Interface edits in a minibinder against a Gulbenkiania response regulator receiver domain

The binder covers a surface of helices and adjoining loops on a response regulator receiver domain from Gulbenkiania, where nonpolar side chains lie among acidic ones. All structures and binding outcomes described here are model predictions, and none has been measured.

Target sequence: MSGWSGDGNTGMREEHTLRGASILVVDDDLDILELHKSVLEMEGYAVHTAASGSRALQVLDDIETPDLILLDFRMYDMTGVDFLARLEAEHPQLLDQTPVVFLTGMDSVPPSRAAGFIRKLTDLDRFIELVHEYASRRH

Starting binder, 76 residues: SEEEKIIKLFKKVIKLIKDYIEQPKDIDSVELLLAFAYYLYRRLKRMEGVDKEEVEELVELLKELKELVDEIIKKQ

Computed backbone of the complex, before any changes:
Amino acid sequence: MSGWSGDGNTGMREEHTLRGASILVVDDDLDILELHKSVLEMEGYAVHTAASGSRALQVLDDIETPDLILLDFRMYDMTGVDFLARLEAEHPQLLDQTPVVFLTGMDSVPPSRAAGFIRKLTDLDRFIELVHEYASRRH
Amino acid sequence: SEEEKIIKLFKKVIKLIKDYIEQPKDIDSVELLLAFAYYLYRRLKRMEGVDKEEVEELVELLKELKELVDEIIKKQ
């Protein structure tokens, strides 16, 4: 047997080998924003936040490209469709790399380049599953 | 501790639901708050290091608040 055991190290230190995907969460309700951040961090994600669509676009200048962008469809400064138009203008090709997913209370959203949407009534375990699925698409 | 952080977050969610009942605003927001509350309760239920009496009191309050929210939603 070698000078160390993979079983011993693996059984004790699995947390430090995790690579958390990164998520940008955008919502103008600061309490909801913090709740999403807290829950997603508990699930192992690195989370950046923005309290408006305009602020989110600025944050994207300052961070590595996230694996997922989650945004509330209706914000005080713009809708999700407005955000996508601004994103294409200001960060060309980001949509080719990063899924953008709307959070909405509605059954549907207007057609767009968004990867999809998650209804706000979705059970939180199902929400976390969907987030993982979308974040895993980025390579 | 992780337990203290989760209880604190649970209390925050419960307070936000109470605030909604006093001043109803966006129905989608309160339903999302209820989803957060349920998720956090399920985490707390599985944890050994929590003050079980405190959690039980909060759950009873949450049940009462959910009934009030359901009544408000029915009226809209």

The binder meets this surface with its first and second helices. Each candidate is made from, and compared with, the best design at that point, called the parent sequence. Edits always refer to binder positions.

The Y39L candidate is scored against the parent sequence, and its predicted binding is far worse. Binder Tyr39, on the second helix, rests on target Val39, Met42, Leu124 and Ile128 and hydrogen bonds to target Glu43. Leucine keeps only Val39 and Leu124. Being shorter and lacking a hydroxyl, it probably cannot both cover this nonpolar patch and reach the acid at its edge.

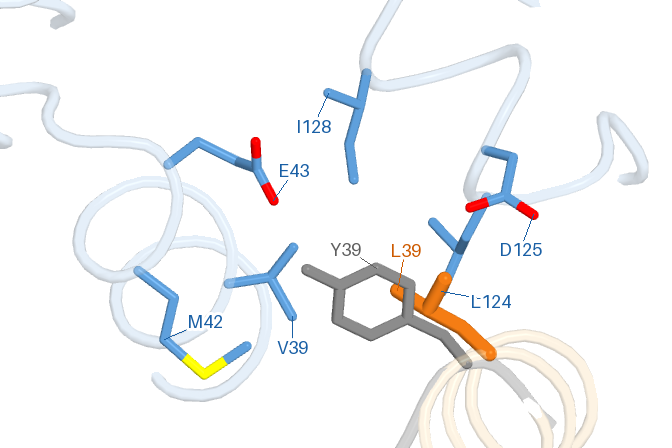
Y39L beside target Val39, Met42, Glu43, Leu124, Asp125 and Ile128, with the old side chain gray, the new one orange and target residues blue. Each close-up shows one of several predicted models, with close polar atoms joined by dashes; the text goes by what most predictions agree on, which may be fewer bonds.

With K12Q/L16E in place, the target is predicted to be engaged far less well. In the parent's first helix, Lys12 forms a salt bridge with target Asp31 and Leu16 lies against the same residue. The candidate cannot be placed reliably on the target. Removing a positive charge and adding a negative one near an aspartate is a plausible cause, though the two effects are not separated.

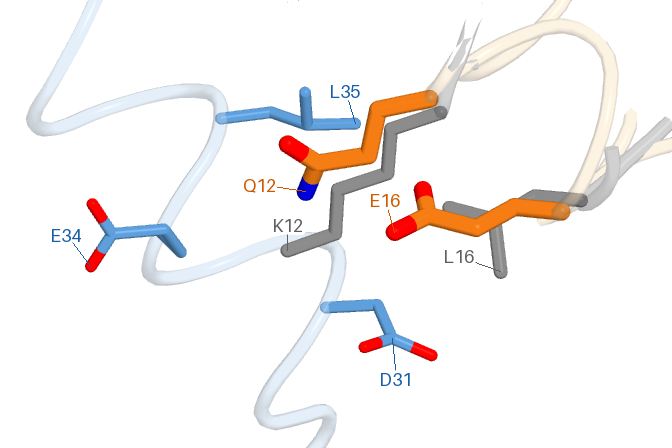
K12Q/L16E with target Asp31, Glu34 and Leu35.

The A35N candidate is predicted to engage the target more strongly than the parent does. Binder Ala35, on the second helix, only grazes target Leu124, whereas asparagine hydrogen bonds to the backbone of target Leu121. Loops often leave backbone groups available for pairing, and a short amide appears to suit this one. The edit is carried forward.

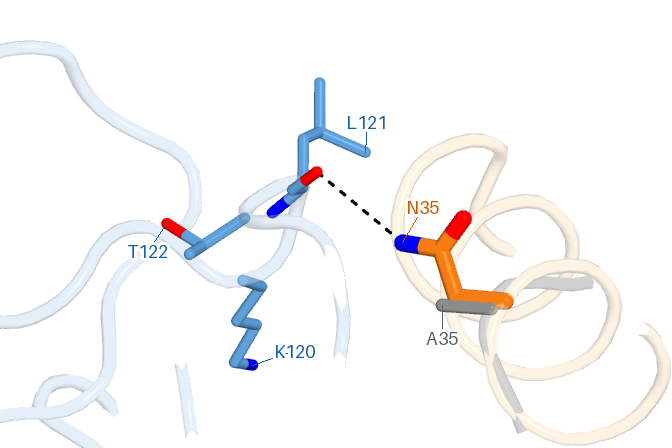
A35N with target Lys120, Leu121 and Thr122.

The computed effect of V13F/Y39L on binding is strongly detrimental. In the parent, Val13 of the first helix touches target Leu35, while Tyr39 spans its nonpolar patch and bonds to target Glu43. No dependable binding geometry emerges for the candidate. Phenylalanine may crowd the space that valine fills, but Y39L alone was already very costly, so the role of V13F is uncertain.

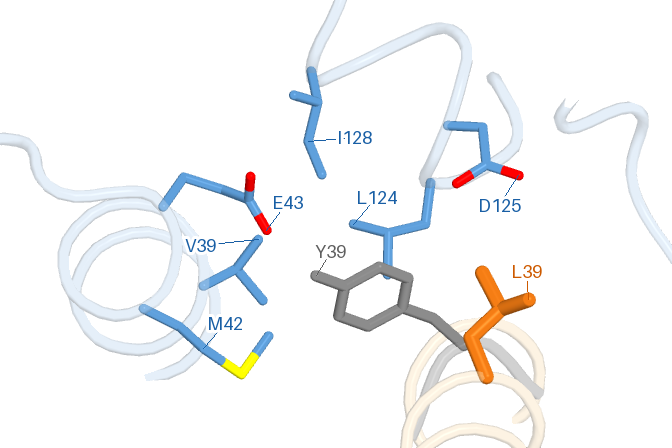
The Y39L edit of V13F/Y39L, with target Val39, Glu43, Leu124 and Ile128.

Following F36M/R42Y, the modelled complex is much less stable. Both edits lie on the second helix. Binder Phe36 sits against target Leu35, His36, Val39 and Leu124; methionine loses Val39, as does the unedited binder Tyr39. Tyrosine at position 42 gives up the salt bridge from arginine to target Asp125 and finds no lasting partner. Looser packing and the lost charge pair may both contribute.

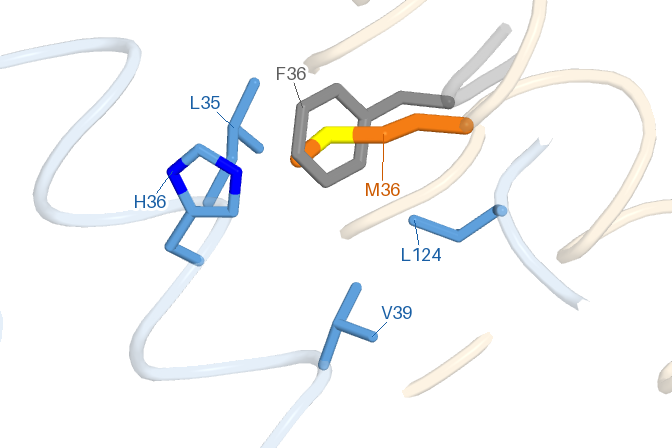
The F36M edit of F36M/R42Y, with target Leu35, His36, Val39 and Leu124.

Checked in silico, N35H/Y39A looks like a downgrade. Binder His35 keeps the backbone hydrogen bond to target Leu121, packs against that residue and adds a bond to the Thr122 backbone. Binder Ala39, however, retains only target Leu124, losing Val39, Ile128 and Glu43. Contacts also shift elsewhere on both helices. Removal of the tyrosine is the likelier liability, although histidine is not tested alone.

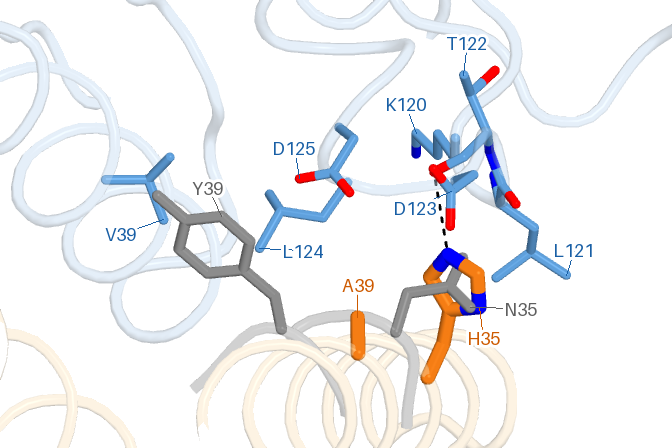
N35H/Y39A with target Val39 and the stretch from Lys120 to Asp125.

When E2I is scored against the parent sequence, its predicted binding is about equivalent. Position 2 lies at the start of the first helix, and neither glutamate nor isoleucine makes a persistent contact with the target. That probably explains why so large a chemical change matters little. The parent keeps Glu2.

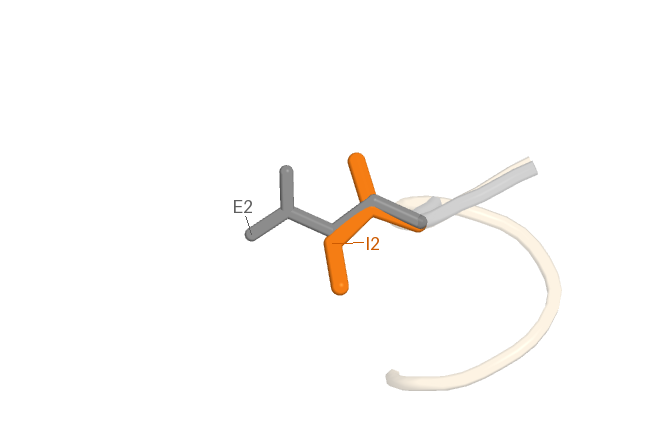
E2I, with no target residue near enough to be drawn.

With V13M/E31S in place, predicted engagement of the target is much poorer. Binder Met13 fails to hold the contact that valine makes with target Leu35. On the second helix, Ser31 hardly reaches target Leu121, against which the longer glutamate rests. A new contact between binder Leu32 and target His36 evidently does not compensate, and either edit could account for the decline.

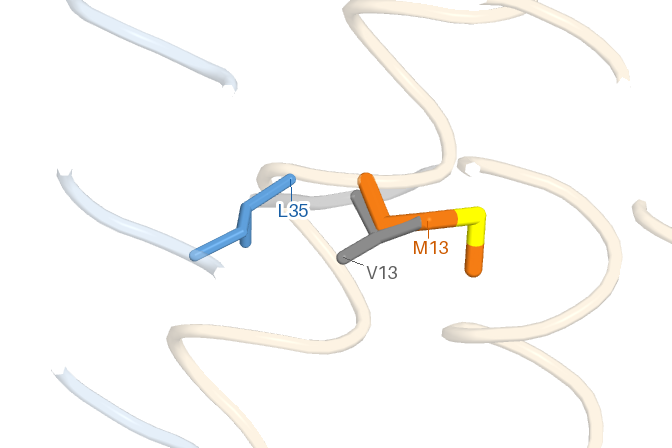
The V13M edit of V13M/E31S, with target Leu35.

The Y39L candidate, now made on the parent carrying Asn35, is predicted to bind far less strongly. Leucine again touches target Val39 and Leu124 while losing Ile128 and the hydrogen bond to Glu43. Adding the asparagine does not appear to make the tyrosine dispensable.

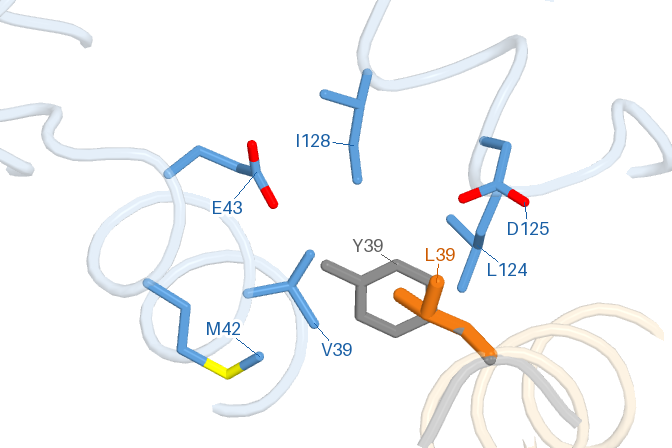
Y39L with target Val39, Met42, Glu43, Leu124, Asp125 and Ile128.

The effect of F36M alone on predicted binding is detrimental. Methionine keeps target Leu35 and Val39 but loses His36 and Leu124, while binder Asp28 gains a contact with target Gly105. The losses differ from those in F36M/R42Y, yet both times methionine reaches fewer partners. A broad, rigid ring seems to fill this site better than a flexible chain.

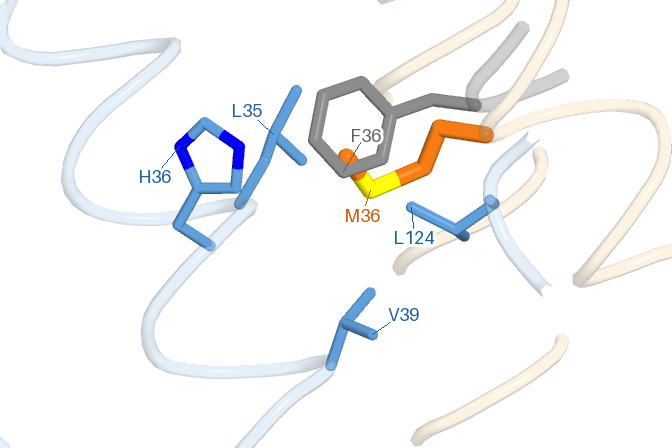
F36M with target Leu35, His36, Val39 and Leu124.

Following K12R/L32Q, the complex is predicted to be more stable. In this parent, Lys12 only brushes target Asp31 and Glu34, whereas arginine forms a salt bridge with Asp31. On the second helix, Gln32 preserves leucine's contact with target Ile32 and also reaches target Lys120. Its polar tip may suit a site between a nonpolar residue and a charged one. Both edits are carried forward, with their separate contributions unresolved.

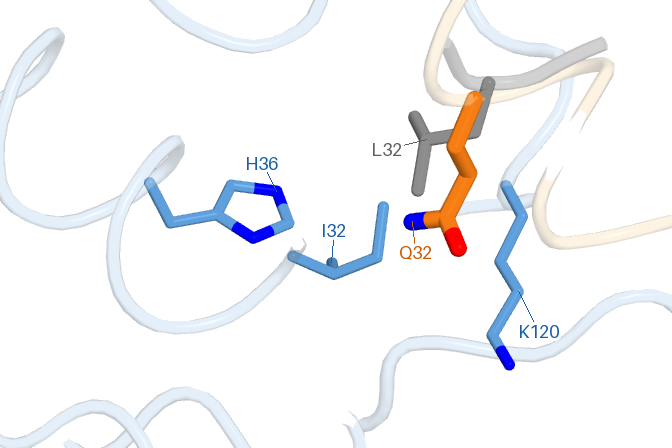
The L32Q edit of K12R/L32Q, with target Ile32, His36 and Lys120.

In silico, Q32N appears to be a step down. Asparagine has the same amide on a chain one carbon shorter, and it keeps target Ile32 but no longer reaches Lys120. Binder Asn35 also loses the hydrogen bond it makes to the target Thr122 backbone in this parent. Reach therefore seems to matter at position 32, beyond polarity alone.

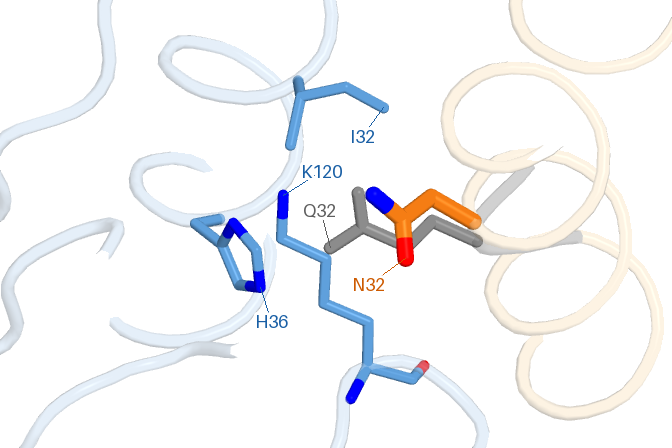
Q32N with target Ile32, His36 and Lys120.

Compared with the parent sequence, L40I/R42Y is judged worse in predicted binding. Binder Leu40, on the second helix, has only a marginal contact with target Met42, and isoleucine has no steady one. Tyrosine removes the salt bridges that Arg42 now makes with target Asp123 and Asp125, and binder Leu9 loses target Leu35. The missing positive charge is the more likely cause, though it is not isolated.

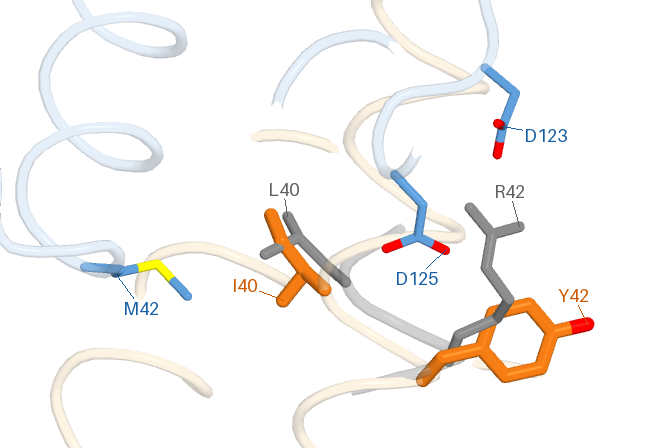
L40I/R42Y with target Met42, Asp123 and Asp125.

With R12Y/N35Q in place, the modelled target is engaged about as well as by the parent. Binder Tyr12 trades the salt bridge to target Asp31 for a hydrogen bond and adds packing against target Leu35. Binder Gln35 touches target Thr122 but loses both backbone hydrogen bonds to the loop. A gain may offset a loss, or both edits may be nearly neutral. Neither is retained.

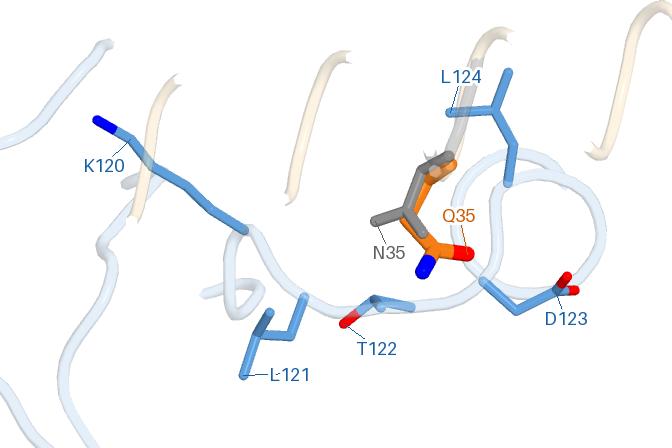
The N35Q edit of R12Y/N35Q, with target Lys120, Leu121, Thr122, Asp123 and Leu124.

The Y39L candidate, made on the parent that also carries Arg12 and Gln32, is predicted to engage the target far more weakly. Leucine gives up target Asp125, Ile128 and Glu43. In addition, binder Asn35 loses its bond to target Leu121 and binder Arg43 loses target Met42, suggesting that the tyrosine helps seat the surrounding helix.

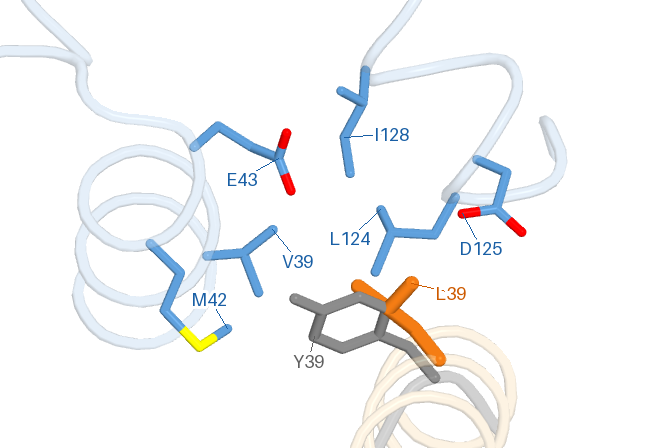
Y39L shown among target Val39, Met42, Glu43, Leu124, Asp125 and Ile128.

The modelled effect of L16E/R42M on binding is severely unfavorable. Binder Glu16 still lies against target Asp31, bringing two negative charges together where leucine was neutral. Binder Met42 loses both salt bridges to target Asp123 and Asp125 and has no consistent contact. Each edit plausibly worsens the charge match to this acidic surface, but their shares are unknown.

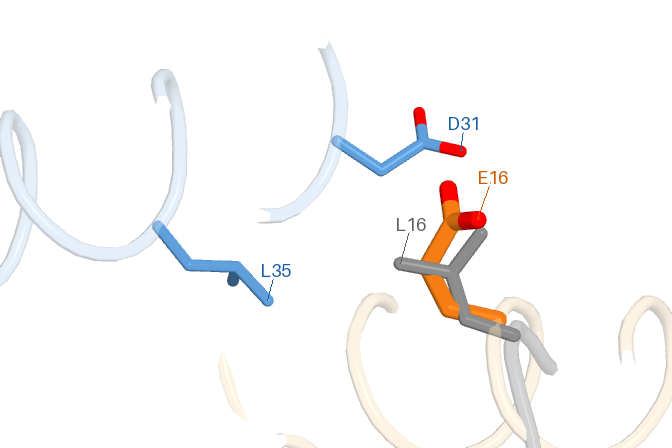
The L16E edit of L16E/R42M, with target Asp31 and Leu35.

Following R12E/Y39M, the computed complex is less stable. Binder Glu12 loses the salt bridge to target Asp31, and binder Met39 keeps only target Val39 and Leu124, as leucine does. Binder Ile6 and Arg43 lose target Met42, and Asn35 loses its bond to target Leu121. A new salt bridge from binder Arg43 to target Asp125 may soften the loss, but the contacts do not clearly explain why it is smaller than for Y39L.

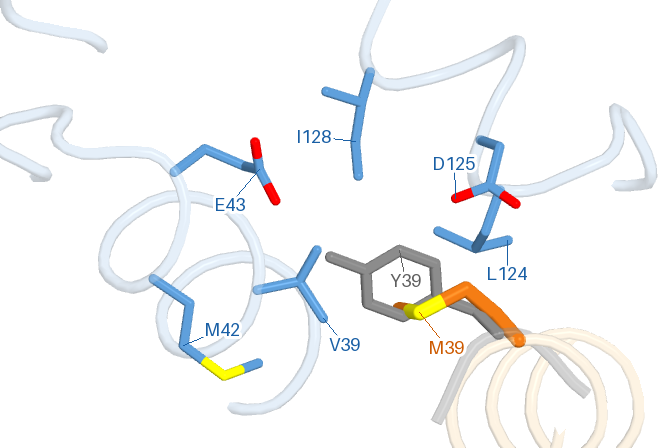
The Y39M edit of R12E/Y39M, with target Val39, Glu43, Leu124 and Ile128.

A computational check of F36A points to weaker binding. Alanine keeps only target Leu35 of the ring's four partners. Binder Leu9 and Val13 also lose target Leu35, while binder Asp28 gains target Lys120. The phenylalanine may thus support the fit of the first helix as well as filling its own site.

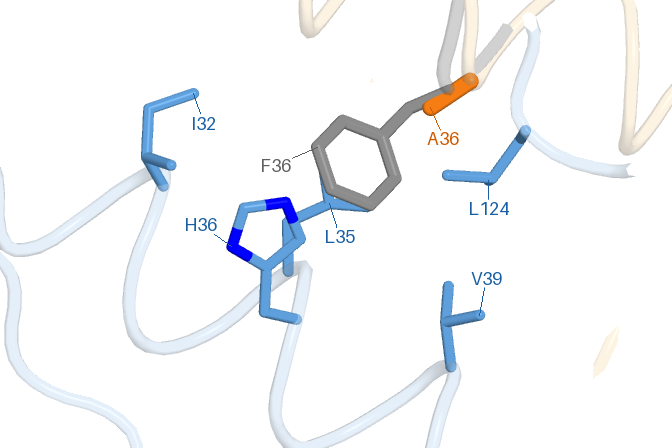
F36A with target Ile32, Leu35, His36, Val39 and Leu124.

Scored against the parent sequence, R43F is predicted to bind worse. Binder Arg43, on the second helix, lies against target Met42 and forms a salt bridge with target Glu43. Phenylalanine preserves the first contact, and binder Leu40 now also packs against target Met42, but the salt bridge is gone. Extra nonpolar contact apparently does not replace the charge pair.

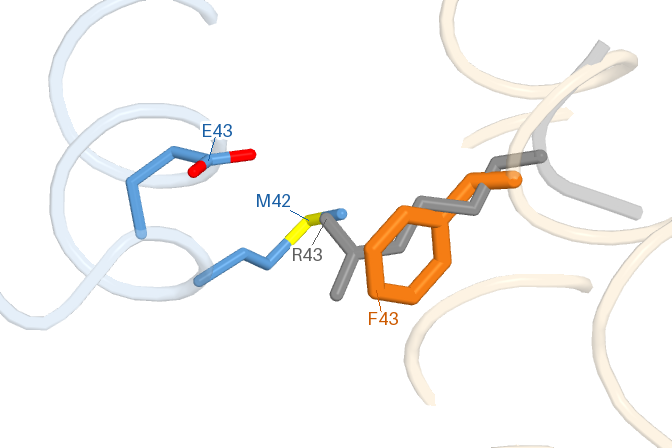
R43F with target Met42 and Glu43.

The best design overall carries K12R/L32Q/A35N. It is predicted to bind better than the starting binder, and its interface is modelled with confidence.

Final binder sequence: SEEEKIIKLFKRVIKLIKDYIEQPKDIDSVEQLLNFAYYLYRRLKRMEGVDKEEVEELVELLKELKELVDEIIKKQ

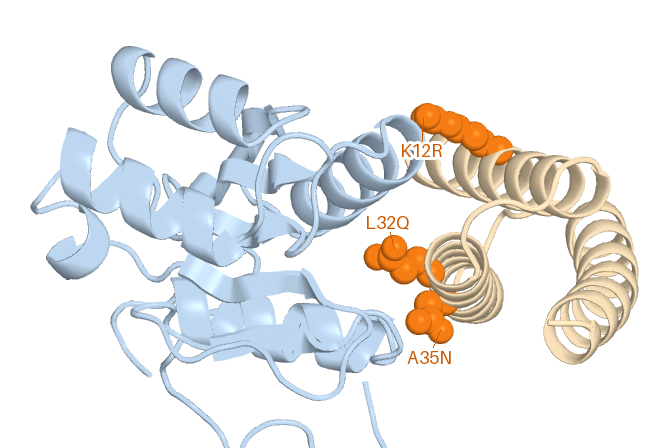
The final complex, with the target pale blue, the binder pale orange and the side chains that differ from the start as orange spheres.

The predictions favor two aromatic residues at the center of the binder's second helix: Phe36 over target Leu35, His36, Val39 and Leu124, and Tyr39 reaching from target Val39, Leu124 and Ile128 to Glu43. On the first helix, Ile6, Leu9 and Val13 extend the nonpolar contact across target Met42, Ser38 and Leu35. Larger residues at position 13 fare poorly, though only in paired edits.

Around this core, the predictions favor positive charge facing the target's acids, with binder Arg12 at Asp31, Arg42 at Asp123 and Asp125, and Arg43 at Glu43. Tyrosine may be an alternative at position 12. Toward the target loop, they favor a hydrogen-bonding side chain such as asparagine at binder position 35, and glutamine over asparagine at position 32, where it spans target Ile32 and Lys120. They disfavor nonaromatic replacements at binder positions 36 and 39, loss of the arginines at 42 and 43, and acidic residues at 12 or 16, next to target Asp31.